# Antibody substitutions against an Spx/MgsR family regulator

The target is an Spx/MgsR family transcriptional regulator from Thiotrichaceae, or possibly one domain of it.

Target sequence: MIILYGISQCDTVRQARQWLDERAIAYTFHDWRQQGLNPVQLRAWVDEWGWENLVNRRSATWRNLPAITREKMDESLALAVMEDQPTLIKRPLLELGSRRLLGFDAAQWTRLFQN

The site is mostly helical, combining hydrophobic Leu65, Leu77 and Ala80, acidic Glu83 and Asp84, polar Asn64 and Gln85, and basic Arg33.

Starting antibody Fv: VH: QVQLQESGPGLVKPSETLSLTCTVSGGSISNGYSYLGWIRQPPGKGLEWIGSIRNGGRTNYNPSLKSRVTISVDTSKNQFSLKMNSMTAADTAVYYCARRSQDFDDDDDGLDYNFFDYWGQGTLVTVSS VL: QSALTQPPSVSGAPGQRVAISCTGSSAFMFGVYGVHWYQQLPRTAPKLLIYGTSKRASGVPDRFSGSQSGTSASLVITGLQPEDEADYFCQSSDVRLRLKVFGTGTKVTVL

In silico complex, binder last:
Amino acid sequence: MIILYGISQCDTVRQARQWLDERAIAYTFHDWRQQGLNPVQLRAWVDEWGWENLVNRRSATWRNLPAITREKMDESLALAVMEDQPTLIKRPLLELGSRRLLGFDAAQWTRLFQN
Amino acid sequence: QVQLQESGPGLVKPSETLSLTCTVSGGSISNGYSYLGWIRQPPGKGLEWIGSIRNGGRTNYNPSLKSRVTISVDTSKNQFSLKMNSMTAADTAVYYCARRSQDFDDDDDGLDYNFFDYWGQGTLVTVSS
Amino acid sequence: QSALTQPPSVSGAPGQRVAISCTGSSAFMFGVYGVHWYQQLPRTAPKLLIYGTSKRASGVPDRFSGSQSGTSASLVITGLQPEDEADYFCQSSDVRLRLKVFGTGTKVTVL
């Protein structure tokens, strides 16, 4: 089963969805803002990649965090902020069976789906 | 115009369970609502957040009350509810339901602010002791 | 302990400026949301005035303004009017505890 996570208004998420649709790849889209973010699942992603790799430091959400929050960020705080503000999470996130990919890269995805 | 109205008993005996319902009119509580909440205010005192429920059914509760509080939504009746177990005299307060409007869009960076801009009138709940 | 402390009361004559402080503990973070301010007229529910520290809610006059410095926030009312006599509460969040916290409240008296 293929699941794509993100926020539907995000350009990279739109690009990833278009890429899948053009290739008639069946998938489920989960919008974190509309459908909510599962904390147990977020915990699992943090365990796999680490919070530092999941946090999108280029996001407007990161820039709008108070400086003390950015300076004191640790795993516990990152989990709490990502739950409240899913726009802090790097997206899209693709689940493909047991594999997970963070971000959309058309060349990488083309190689992956050739198998 | 969105309106919220609390309903439930005005008097509860010690150790019993409080059950309050908030009925929303003038707009749906499903799809696009970010936050629905309960807040209380003891007579002559300040406001205390009890808990909230957001899209997807996720709840957050005040840690000091968490063990005895449940918030739920009934979208078919356009209502959300508060249950609070093991009431004591210290729980005597005006109870407000509140929500954040889904049409509040003054967030140019995609931030989901956690304020409450629509409130019910409040209902006084007295716990006799 | 997550707390927001406000002075119990402030007063001013019509036309004057009053300021209400909201001070958090050093361990308390205002998080992503900043500070929100509510006006509560006697025997009524609170009404949102300011959100995100300095943004006015719809219909709120520009004589109400907000700011923040460090762990302290301020609501300023200029051109004080009799209808401004009310209780005022700040609100913020302790993000780690997933807790919304209201301030202790300030009564504004118009002399």
């Amino acid at each position: 089963m293929i699941i794509l996570y993100g926020i539907s208004q995000c350009d990279t998420v739109r690009q990833a969805r278009q890429w899948l649709d053009e290739r008639a790849i069946a998938y489920t889209f989960h919008d974190w803002r509309q459908q909510g973010l599962n904390p147990v699942q977020l915990r699992a992603w943090v365990d796999e990649w680490g919070w530092e790799n999941l946090v999108n430091r280029r996001s407007a959400t990161w820039r709008n965090l108070p400086a003390i929050t950015r300076e004191k960020m640790d795993e516990s705080l990152a989990l709490a902020v990502m739950e409240d503000q899913p726009t802090l999470i790097k997206r899209p996130l693709l689940e493909l069976g047991s594999r997970r990919l963070l971000g959309f890269d058309a060349a990488q995805w083309t190689r992956l789906f050739q198998n | 115009q969105v309106q919220l109205q609390e309903s439930g008993p005005g008097l509860v005996k010690p150790s019993e369970t409080l059950s309050l319902t908030c009925t929303v009119s003038g707009g749906s509580i499903s799809n696009g609502y970010s936050y629905l909440g309960w807040i209380r205010q003891p007579p002559g005192k300040g406001l205390e957040w009890i808990g909230s429920i957001r899209n997807g059914g996720r709840t957050n509760y005040n840690p000091s009350l968490k063990s005895r509080v449940t918030i739920s939504v009934d979208t078919s009746k356009n209502q959300f509810s508060l249950k609070m177990n093991s009431m004591t005299a210290a729980d005597t307060a005006v109870y407000y339901c509140a929500r954040r409007s889904q049409d509040f869009d003054d967030d140019d960076d995609g931030l989901d602010y956690n304020f409450f801009d629509y409130w019910g009138q409040g209902t006084l709940v007295t716990v006799s002791s | 302990q997550s707390a927001l402390t406000q002075p119990p009361s402030v007063s001013g004559a019509p036309g004057q400026r009053v300021a209400i402080s909201c001070t958090g503990s050093s361990a308390f973070m205002f998080g992503v949301y900043g500070v929100h301010w509510y006006q509560q007229l006697p025997r009524t529910a609170p009404k949102l005035l300011i959100y995100g520290t300095s943004k006015r809610a719809s219909g709120v006059p520009d004589r109400f303004s907000g700011s923040q410095s460090g762990t302290s926030a301020s609501l300023v009312i200029t051109g004080l009017q009799p209808e401004d006599e009310a209780d005022y509460f700040c609100q913020s969040s302790d993000v780690r505890l997933r807790l919304k916290v209201f301030g202790t409240g300030t009564k504004v008296t118009v002399l």

The prefixes H: and L: mark heavy and light chain residues, numbered sequentially along each chain; unprefixed residues are the target's. Each variant is built on and compared with the reference, the best design so far. All structures and outcomes here are computed predictions, not assay measurements.

## H:G32L, H:D112G and L:V95W

H:Gly32 grazes Gln34, H:Asp112 salt-bridges Arg33 and hydrogen-bonds Gln85 through its backbone, and L:Val95 rests against Leu77 and Ala80. If built, would this variant outbind the reference?

Prediction: Probably not; it falls far short.

No reliable pose emerges, so contacts cannot explain the loss.

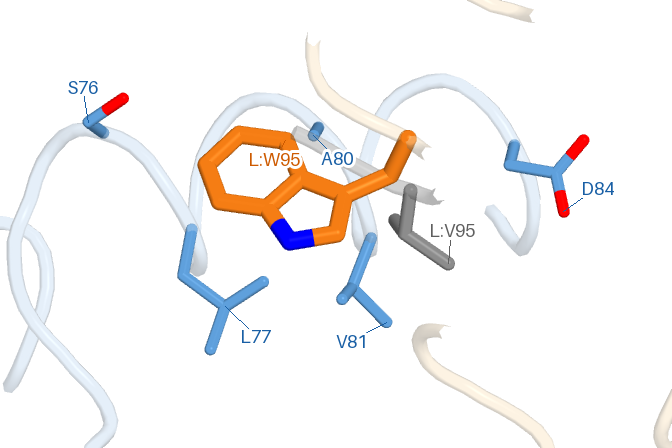
L:V95W near Leu77, Ala80 and Val81, with the old side chain gray, the new one orange and target residues blue. Each close-up shows one of several predicted models, with close polar atoms joined by dashes; only those that persist from model to model count as bonds in the text.

## H:G56N and H:D112K

H:Gly56 brushes Gln35, while H:Asp112 pairs with Arg33. Is binding tighter, looser or the same?

Prediction: Much looser.

The pose is again uncertain. Reversing a charge beside Arg33 plausibly turns attraction into repulsion.

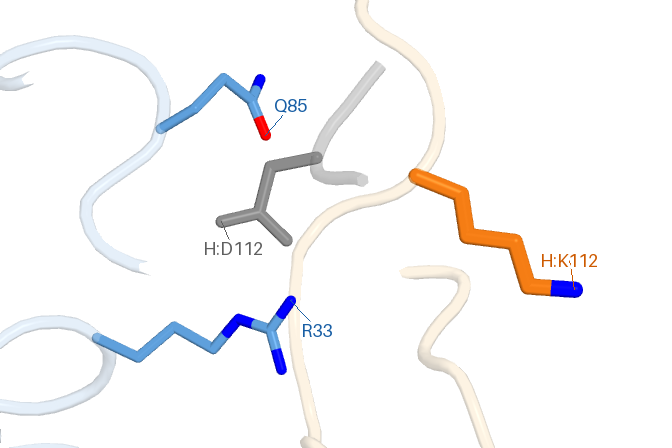
H:D112K laid onto the earlier pose, beside Arg33 and Gln85.

## H:N55S and H:L111N

H:Asn55 skims Arg33 through Gly36, and H:Leu111 lightly meets Thr61, Asn64 and Gln85. Is this binder better, worse or equivalent?

Prediction: Worse.

H:Ser55 loses touch with Gln35, and H:Asn111 with Gln85. H:Asp109 gains a salt bridge to Arg91, but losing the Arg33 bridge and some packing on Asn64 and Leu77 may outweigh it.

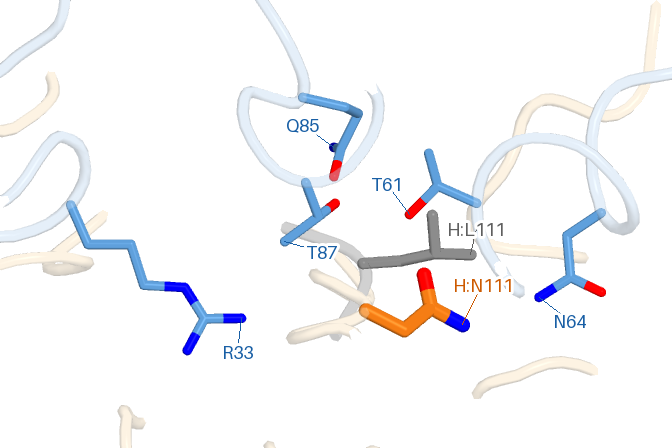
H:L111N among Thr61, Asn64 and Gln85.

## H:G110T and L:F28D

H:Gly110 grazes Gln85 and Thr87; L:Phe28 has no lasting target contact. Would this variant beat the reference?

Prediction: Most likely, yes. It becomes the reference.

The pose shifts, with H:Thr110 brushing Ala60, Thr61 and Asn64, and L:Asp28 remaining free. H:Leu111 now packs against Leu65, while L:Val32 meets Leu77 and makes a backbone hydrogen bond to Thr69. These gains may outweigh losses that include H:Asp112's salt bridge.

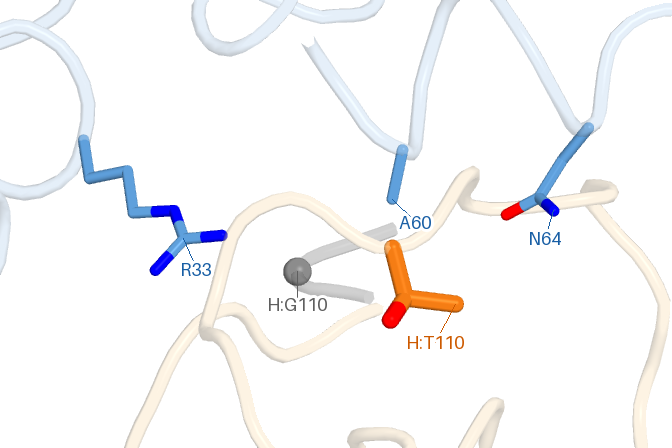
H:G110T with Arg33, Ala60 and Asn64.

## H:Y33L, H:L111F and L:R96S

H:Tyr33 has no steady partner, H:Leu111 nestles among Thr61, Asn64, Leu65 and Gln85, and L:Arg96 hydrogen-bonds Ser76 and lies against Leu77. Tighter, looser or unchanged?

Prediction: Much looser.

H:Leu33 stays free, and H:Phe111 keeps leucine's neighbours but not its backbone bond to Asn64. L:Ser96 loses the Ser76 bond, and L:Val32 releases Thr69 and Leu77. The bulkier ring or shorter serine may unseat the light chain.

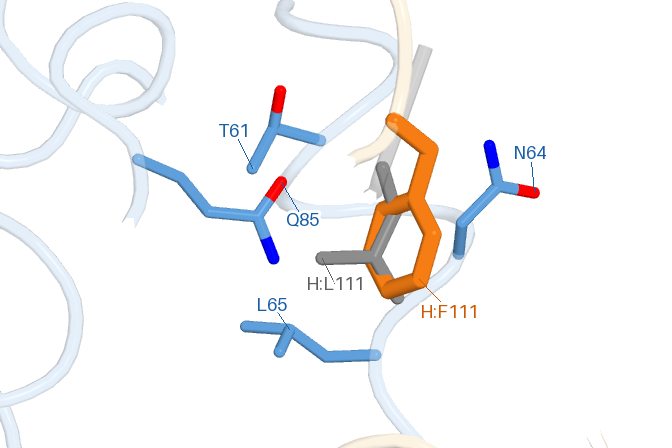
H:L111F among Thr61, Asn64, Leu65 and Gln85.

## H:Q102G, H:D112Y and L:R98K

H:Gln102 brushes Arg33, H:Asp112's backbone bonds to Gln85, and L:Arg98 salt-bridges Glu83. Better binder, worse or equivalent?

Prediction: Worse.

H:Tyr112 and L:Lys98 preserve those bonds, and H:Gly102 loses only a faint contact. The contacts explain little, though glycine may make the loop more flexible.

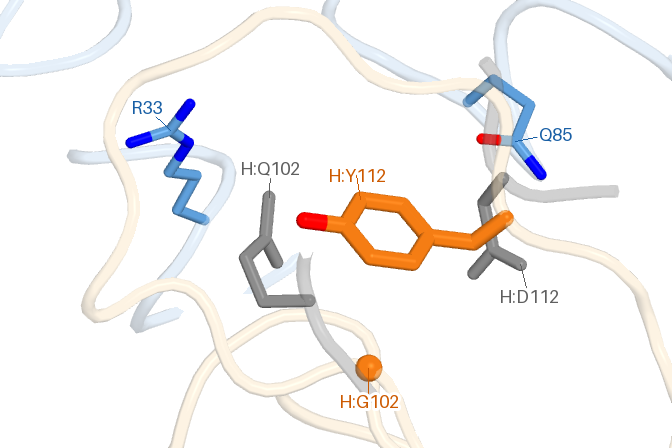
H:D112Y and H:Q102G with Arg33 and Gln85.

## H:D107Y and L:S93Y

Neither H:Asp107 nor L:Ser93 steadily touches the target. Would these tyrosines improve on the reference?

Prediction: Most likely, yes. Both carry forward.

H:Tyr107 skims Gln9 and Arg33, L:Tyr93 packs against and hydrogen-bonds Asp84, and L:Tyr33 reaches Val81. The added light chain contacts seem to compensate for lost salt bridges from H:Arg54 to Asp84 and H:Arg58 to Glu83, although neither substitution is tested alone.

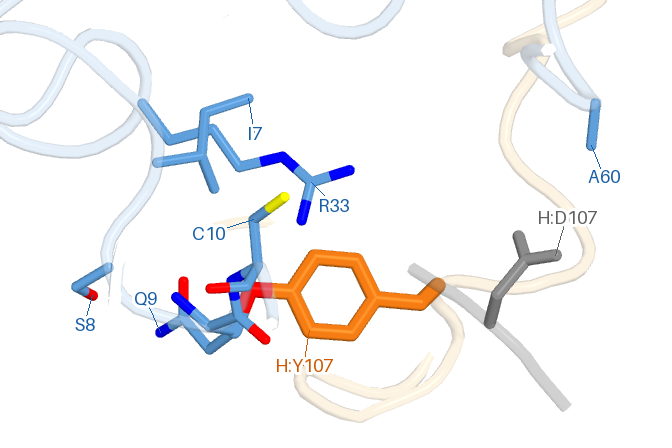
H:D107Y near Gln9, Arg33 and Ala60.

## H:D106E and H:D112K

H:Asp106 lacks a stable contact; H:Asp112 holds Gln85 through its backbone. Does binding tighten, loosen or hold?

Prediction: It loosens greatly.

H:Glu106 pairs with Arg91 but approaches the like-charged Asp11. In a shifted pose, H:Lys112 keeps Gln85 and packs against Thr61 and Asn64, while H:Leu111 loses its packing there and on Leu65. Displacing leucine probably costs more than the restored H:Arg54 and H:Arg58 salt bridges repay.

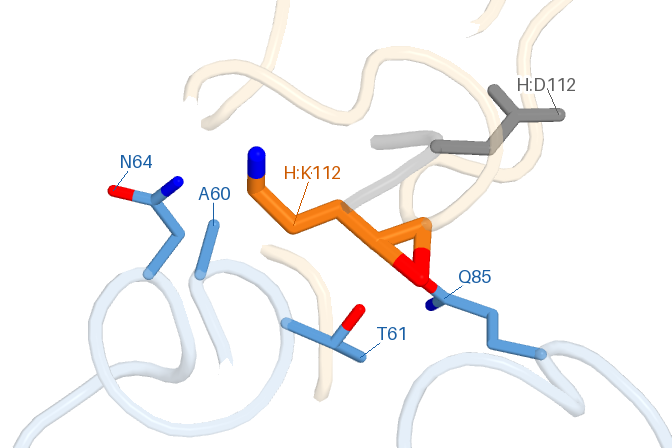
H:D112K with Ala60, Thr61, Asn64 and Gln85.

## H:D112K and L:R98K

H:Asp112 bonds to Gln85, and L:Arg98 pairs with Glu83. Is the variant better, worse or equivalent?

Prediction: Far worse.

Both interactions survive, but H:Lys112 places a positive charge near Arg33. Repulsion is a likely cause, though L:R98K may contribute.

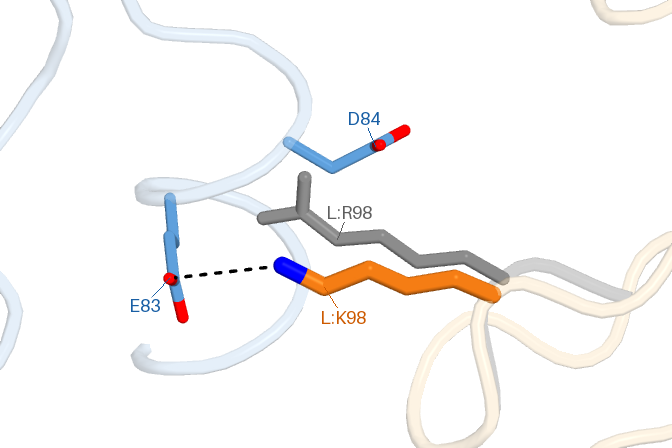
L:R98K beside Glu83 and Asp84.

## H:R58Q, H:L111S and L:Y33S

H:Arg58 hydrogen-bonds Arg33's backbone, and H:Leu111 sits among Thr61, Asn64, Leu65 and Gln85. L:Tyr33 covers Leu65, Val81, Asp84 and Gln85, hydrogen-bonding Asp84. Would this variant outbind the reference?

Prediction: Probably not; it trails badly.

The pose moves. H:Gln58 rests on Pro39, H:Ser111 makes only glancing contacts, and L:Ser33 has no steady partner. Serine is probably too small to replace either packing side chain.

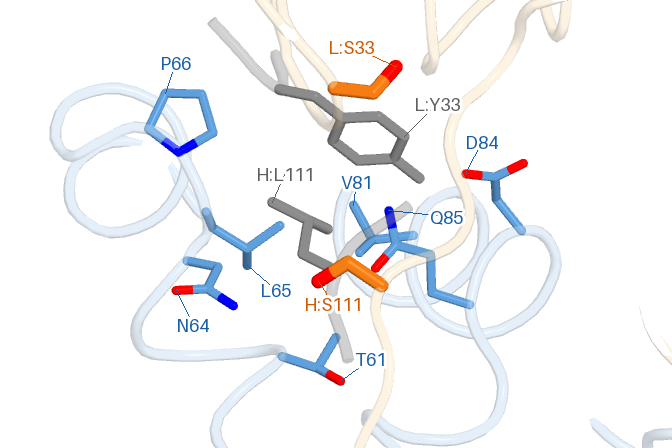
H:L111S and L:Y33S with Thr61, Asn64, Leu65, Val81, Asp84 and Gln85.

## H:N55Y, H:G56N and L:M29D

H:Asn55 and H:Gly56 make no lasting contact, and L:Met29 grazes Leu77. Tighter, looser or the same?

Prediction: Tighter. This is the new reference.

H:Tyr55 and H:Asn56 brush Arg33 and Gln34, while L:Asp29 is free. The benefit may be indirect: H:Tyr107 settles on Ala60, and H:Asp108's backbone bonds to Arg33. Tolerance of H:G56N here suggests that H:D112K caused the loss when they were paired.

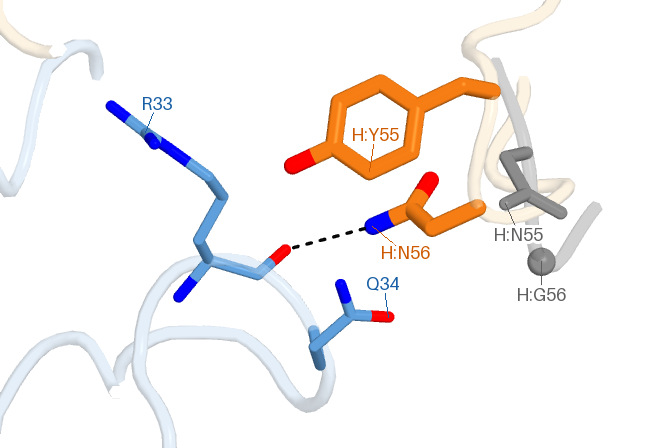
H:N55Y and H:G56N beside Arg33 and Gln34.

## H:L111W, L:D28Y and L:Y33R

H:Leu111 and L:Tyr33 both press against Leu65 and Gln85; L:Asp28 has no steady partner. Better binder, worse or equivalent?

Prediction: Far worse.

The antibody shifts, and although L:Tyr28 engages Ser76 and Leu77, H:Trp111 and L:Arg33 merely graze Gln85. Tryptophan may be too bulky, and arginine poorly suited to the hydrophobic Leu65 and Val81.

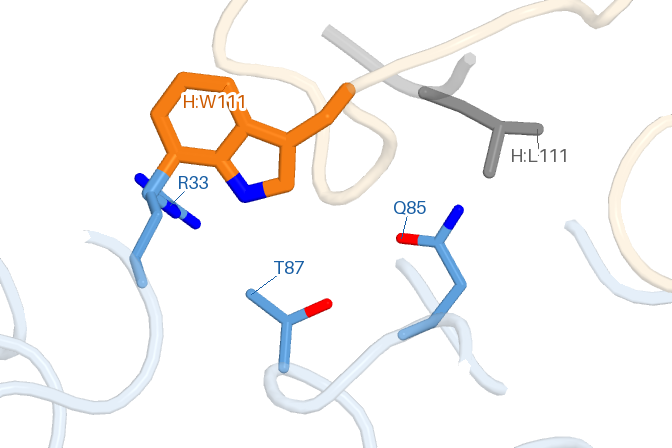
H:L111W near Arg33, Gln85 and Thr87, with the old binder laid onto the new pose.

## H:R58S and L:R96M

H:Arg58 now hydrogen-bonds Gln35's backbone, and L:Arg96 bonds to Ser76. Would this variant bind more tightly?

Prediction: Probably not; it falls short.

Both bonds disappear, as does H:Tyr107's packing on Ala60. L:Met96 lies against Leu77 and Ala80, but that hydrophobic contact apparently does not compensate.

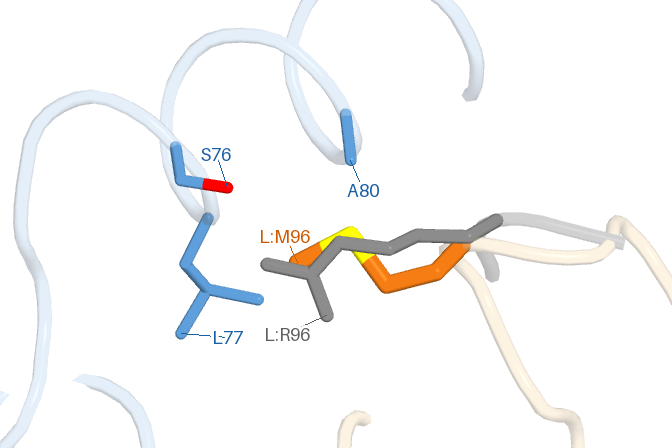
L:R96M with Ser76, Leu77 and Ala80.

## H:Y55R and L:Y33T

H:Tyr55 skims Arg33 and Gln34, while L:Tyr33 spans Leu65, Val81, Asp84 and Gln85. Is binding tighter, looser or unchanged?

Prediction: Much looser.

H:Arg55 hydrogen-bonds Gln34, but L:Thr33 scarcely reaches Gln85, the pose shifts, and H:Asp109 loses its bonds to Thr61. The missing ring again seems the likeliest cause.

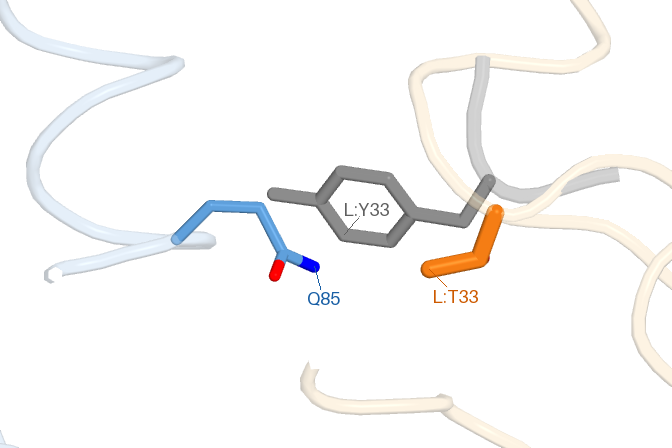
L:Y33T near Gln85, with the old binder laid onto the new pose.

## L:A27P and L:D28N

L:Ala27's backbone hydrogen-bonds Lys72; L:Asp28 makes no stable contact. Better, worse or equivalent?

Prediction: About equivalent. The reference stays.

L:Pro27 only brushes Lys72, and L:Asn28 grazes Leu77, suggesting that the Lys72 bond contributes little.

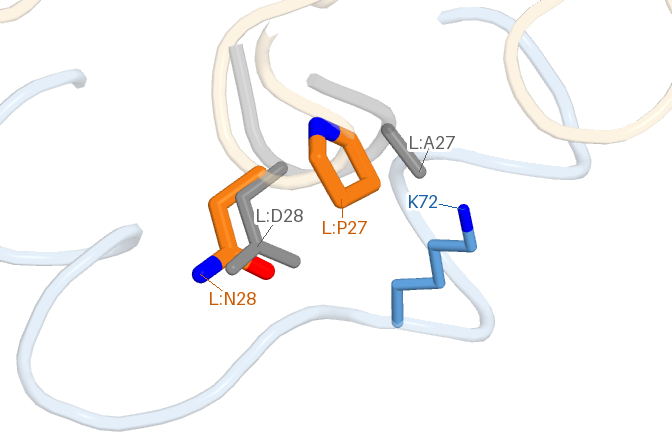
L:A27P and L:D28N beside Lys72.

## L:G34H, L:Y93F and L:V95N

L:Gly34 skims Pro66, L:Tyr93 hydrogen-bonds Asp84, and L:Val95 sits against Ala80, Val81 and Asp84. Would this variant beat the reference?

Prediction: Probably not; it falls far behind.

Without a dependable pose, reasons are guesses. Histidine adds bulk, phenylalanine lacks the hydrogen-bonding hydroxyl, and asparagine brings polarity to a largely hydrophobic patch.

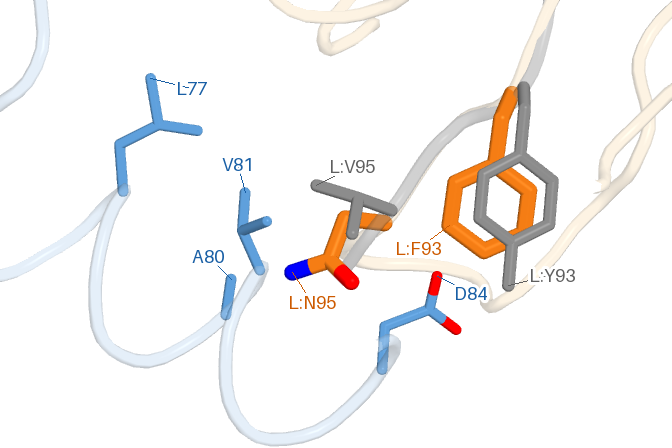
L:V95N and L:Y93F laid onto the earlier pose, with Leu77, Ala80, Val81 and Asp84.

## H:Y55S, H:Y107F and H:D109H

H:Tyr55 brushes Arg33 and Gln34, and H:Tyr107 rests on Ala60. H:Asp109 packs among Ser59, Ala60 and Thr87, hydrogen-bonds Ala60 and Thr61, and salt-bridges Arg91. Tighter, looser or the same?

Prediction: Looser.

H:Ser55 and H:Phe107 disengage, and H:His109 retains only a backbone bond with Thr61. Losing the small acid opposite Arg91 plausibly contributes.

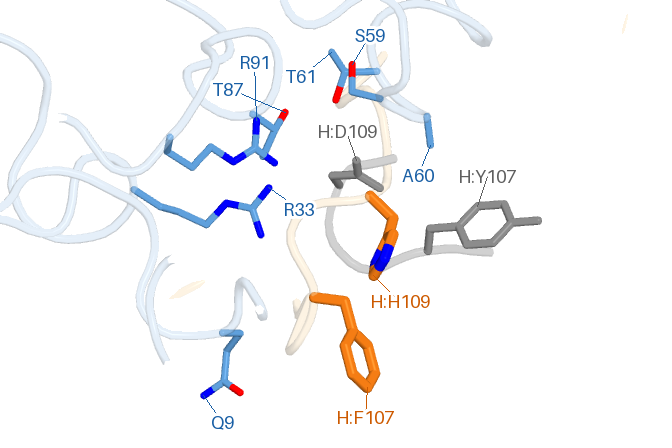
H:D109H and H:Y107F with Ser59, Ala60, Thr61, Thr87 and Arg91.

## The final design

The best design carries H:N55Y, H:G56N, H:D107Y, H:G110T, L:F28D, L:M29D and L:S93Y. It is predicted to bind far better than the start, with a confidently modelled interface.

Final sequences: VH: QVQLQESGPGLVKPSETLSLTCTVSGGSISNGYSYLGWIRQPPGKGLEWIGSIRYNGRTNYNPSLKSRVTISVDTSKNQFSLKMNSMTAADTAVYYCARRSQDFDDYDDTLDYNFFDYWGQGTLVTVSS VL: QSALTQPPSVSGAPGQRVAISCTGSSADDFGVYGVHWYQQLPRTAPKLLIYGTSKRASGVPDRFSGSQSGTSASLVITGLQPEDEADYFCQSYDVRLRLKVFGTGTKVTVL

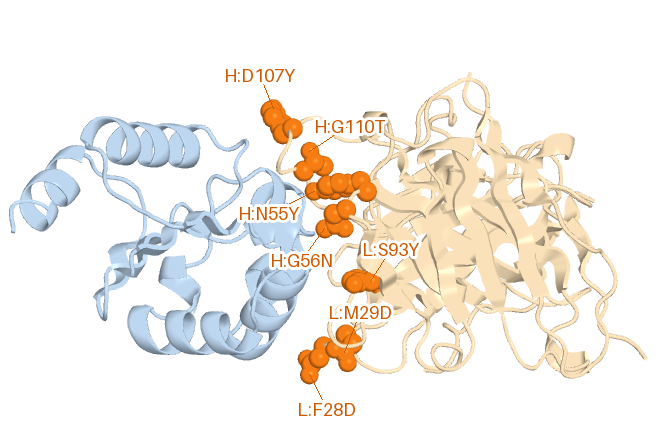
The final complex, with the target pale blue, the binder pale orange and substituted side chains as orange spheres.

## What this target wants from a binder

Because every variant combines substitutions, preferences at single positions are inferences. The predictions favor a core around Leu65 and Gln85, formed by the medium-sized, aliphatic H:Leu111 and the aromatic L:Tyr33. Beside it, they favor tyrosines that hydrogen-bond Asp84 (L:Tyr33 and L:Tyr93) and the small, hydrophobic L:Val95 against Ala80 and Val81.

Around this core, they favor acidic H:Asp109 facing Arg91, acidic H:Asp112 near Arg33, and basic L:Arg98 facing Glu83, with H:Arg58 and L:Arg96 supplying hydrogen bonds.

The predictions argue against lysine in place of H:Asp112, polar or aromatic replacements for H:Leu111, and small or charged replacements for L:Tyr33. Every predicted gain comes from changing residues with little or no prior target contact while keeping the core side chains.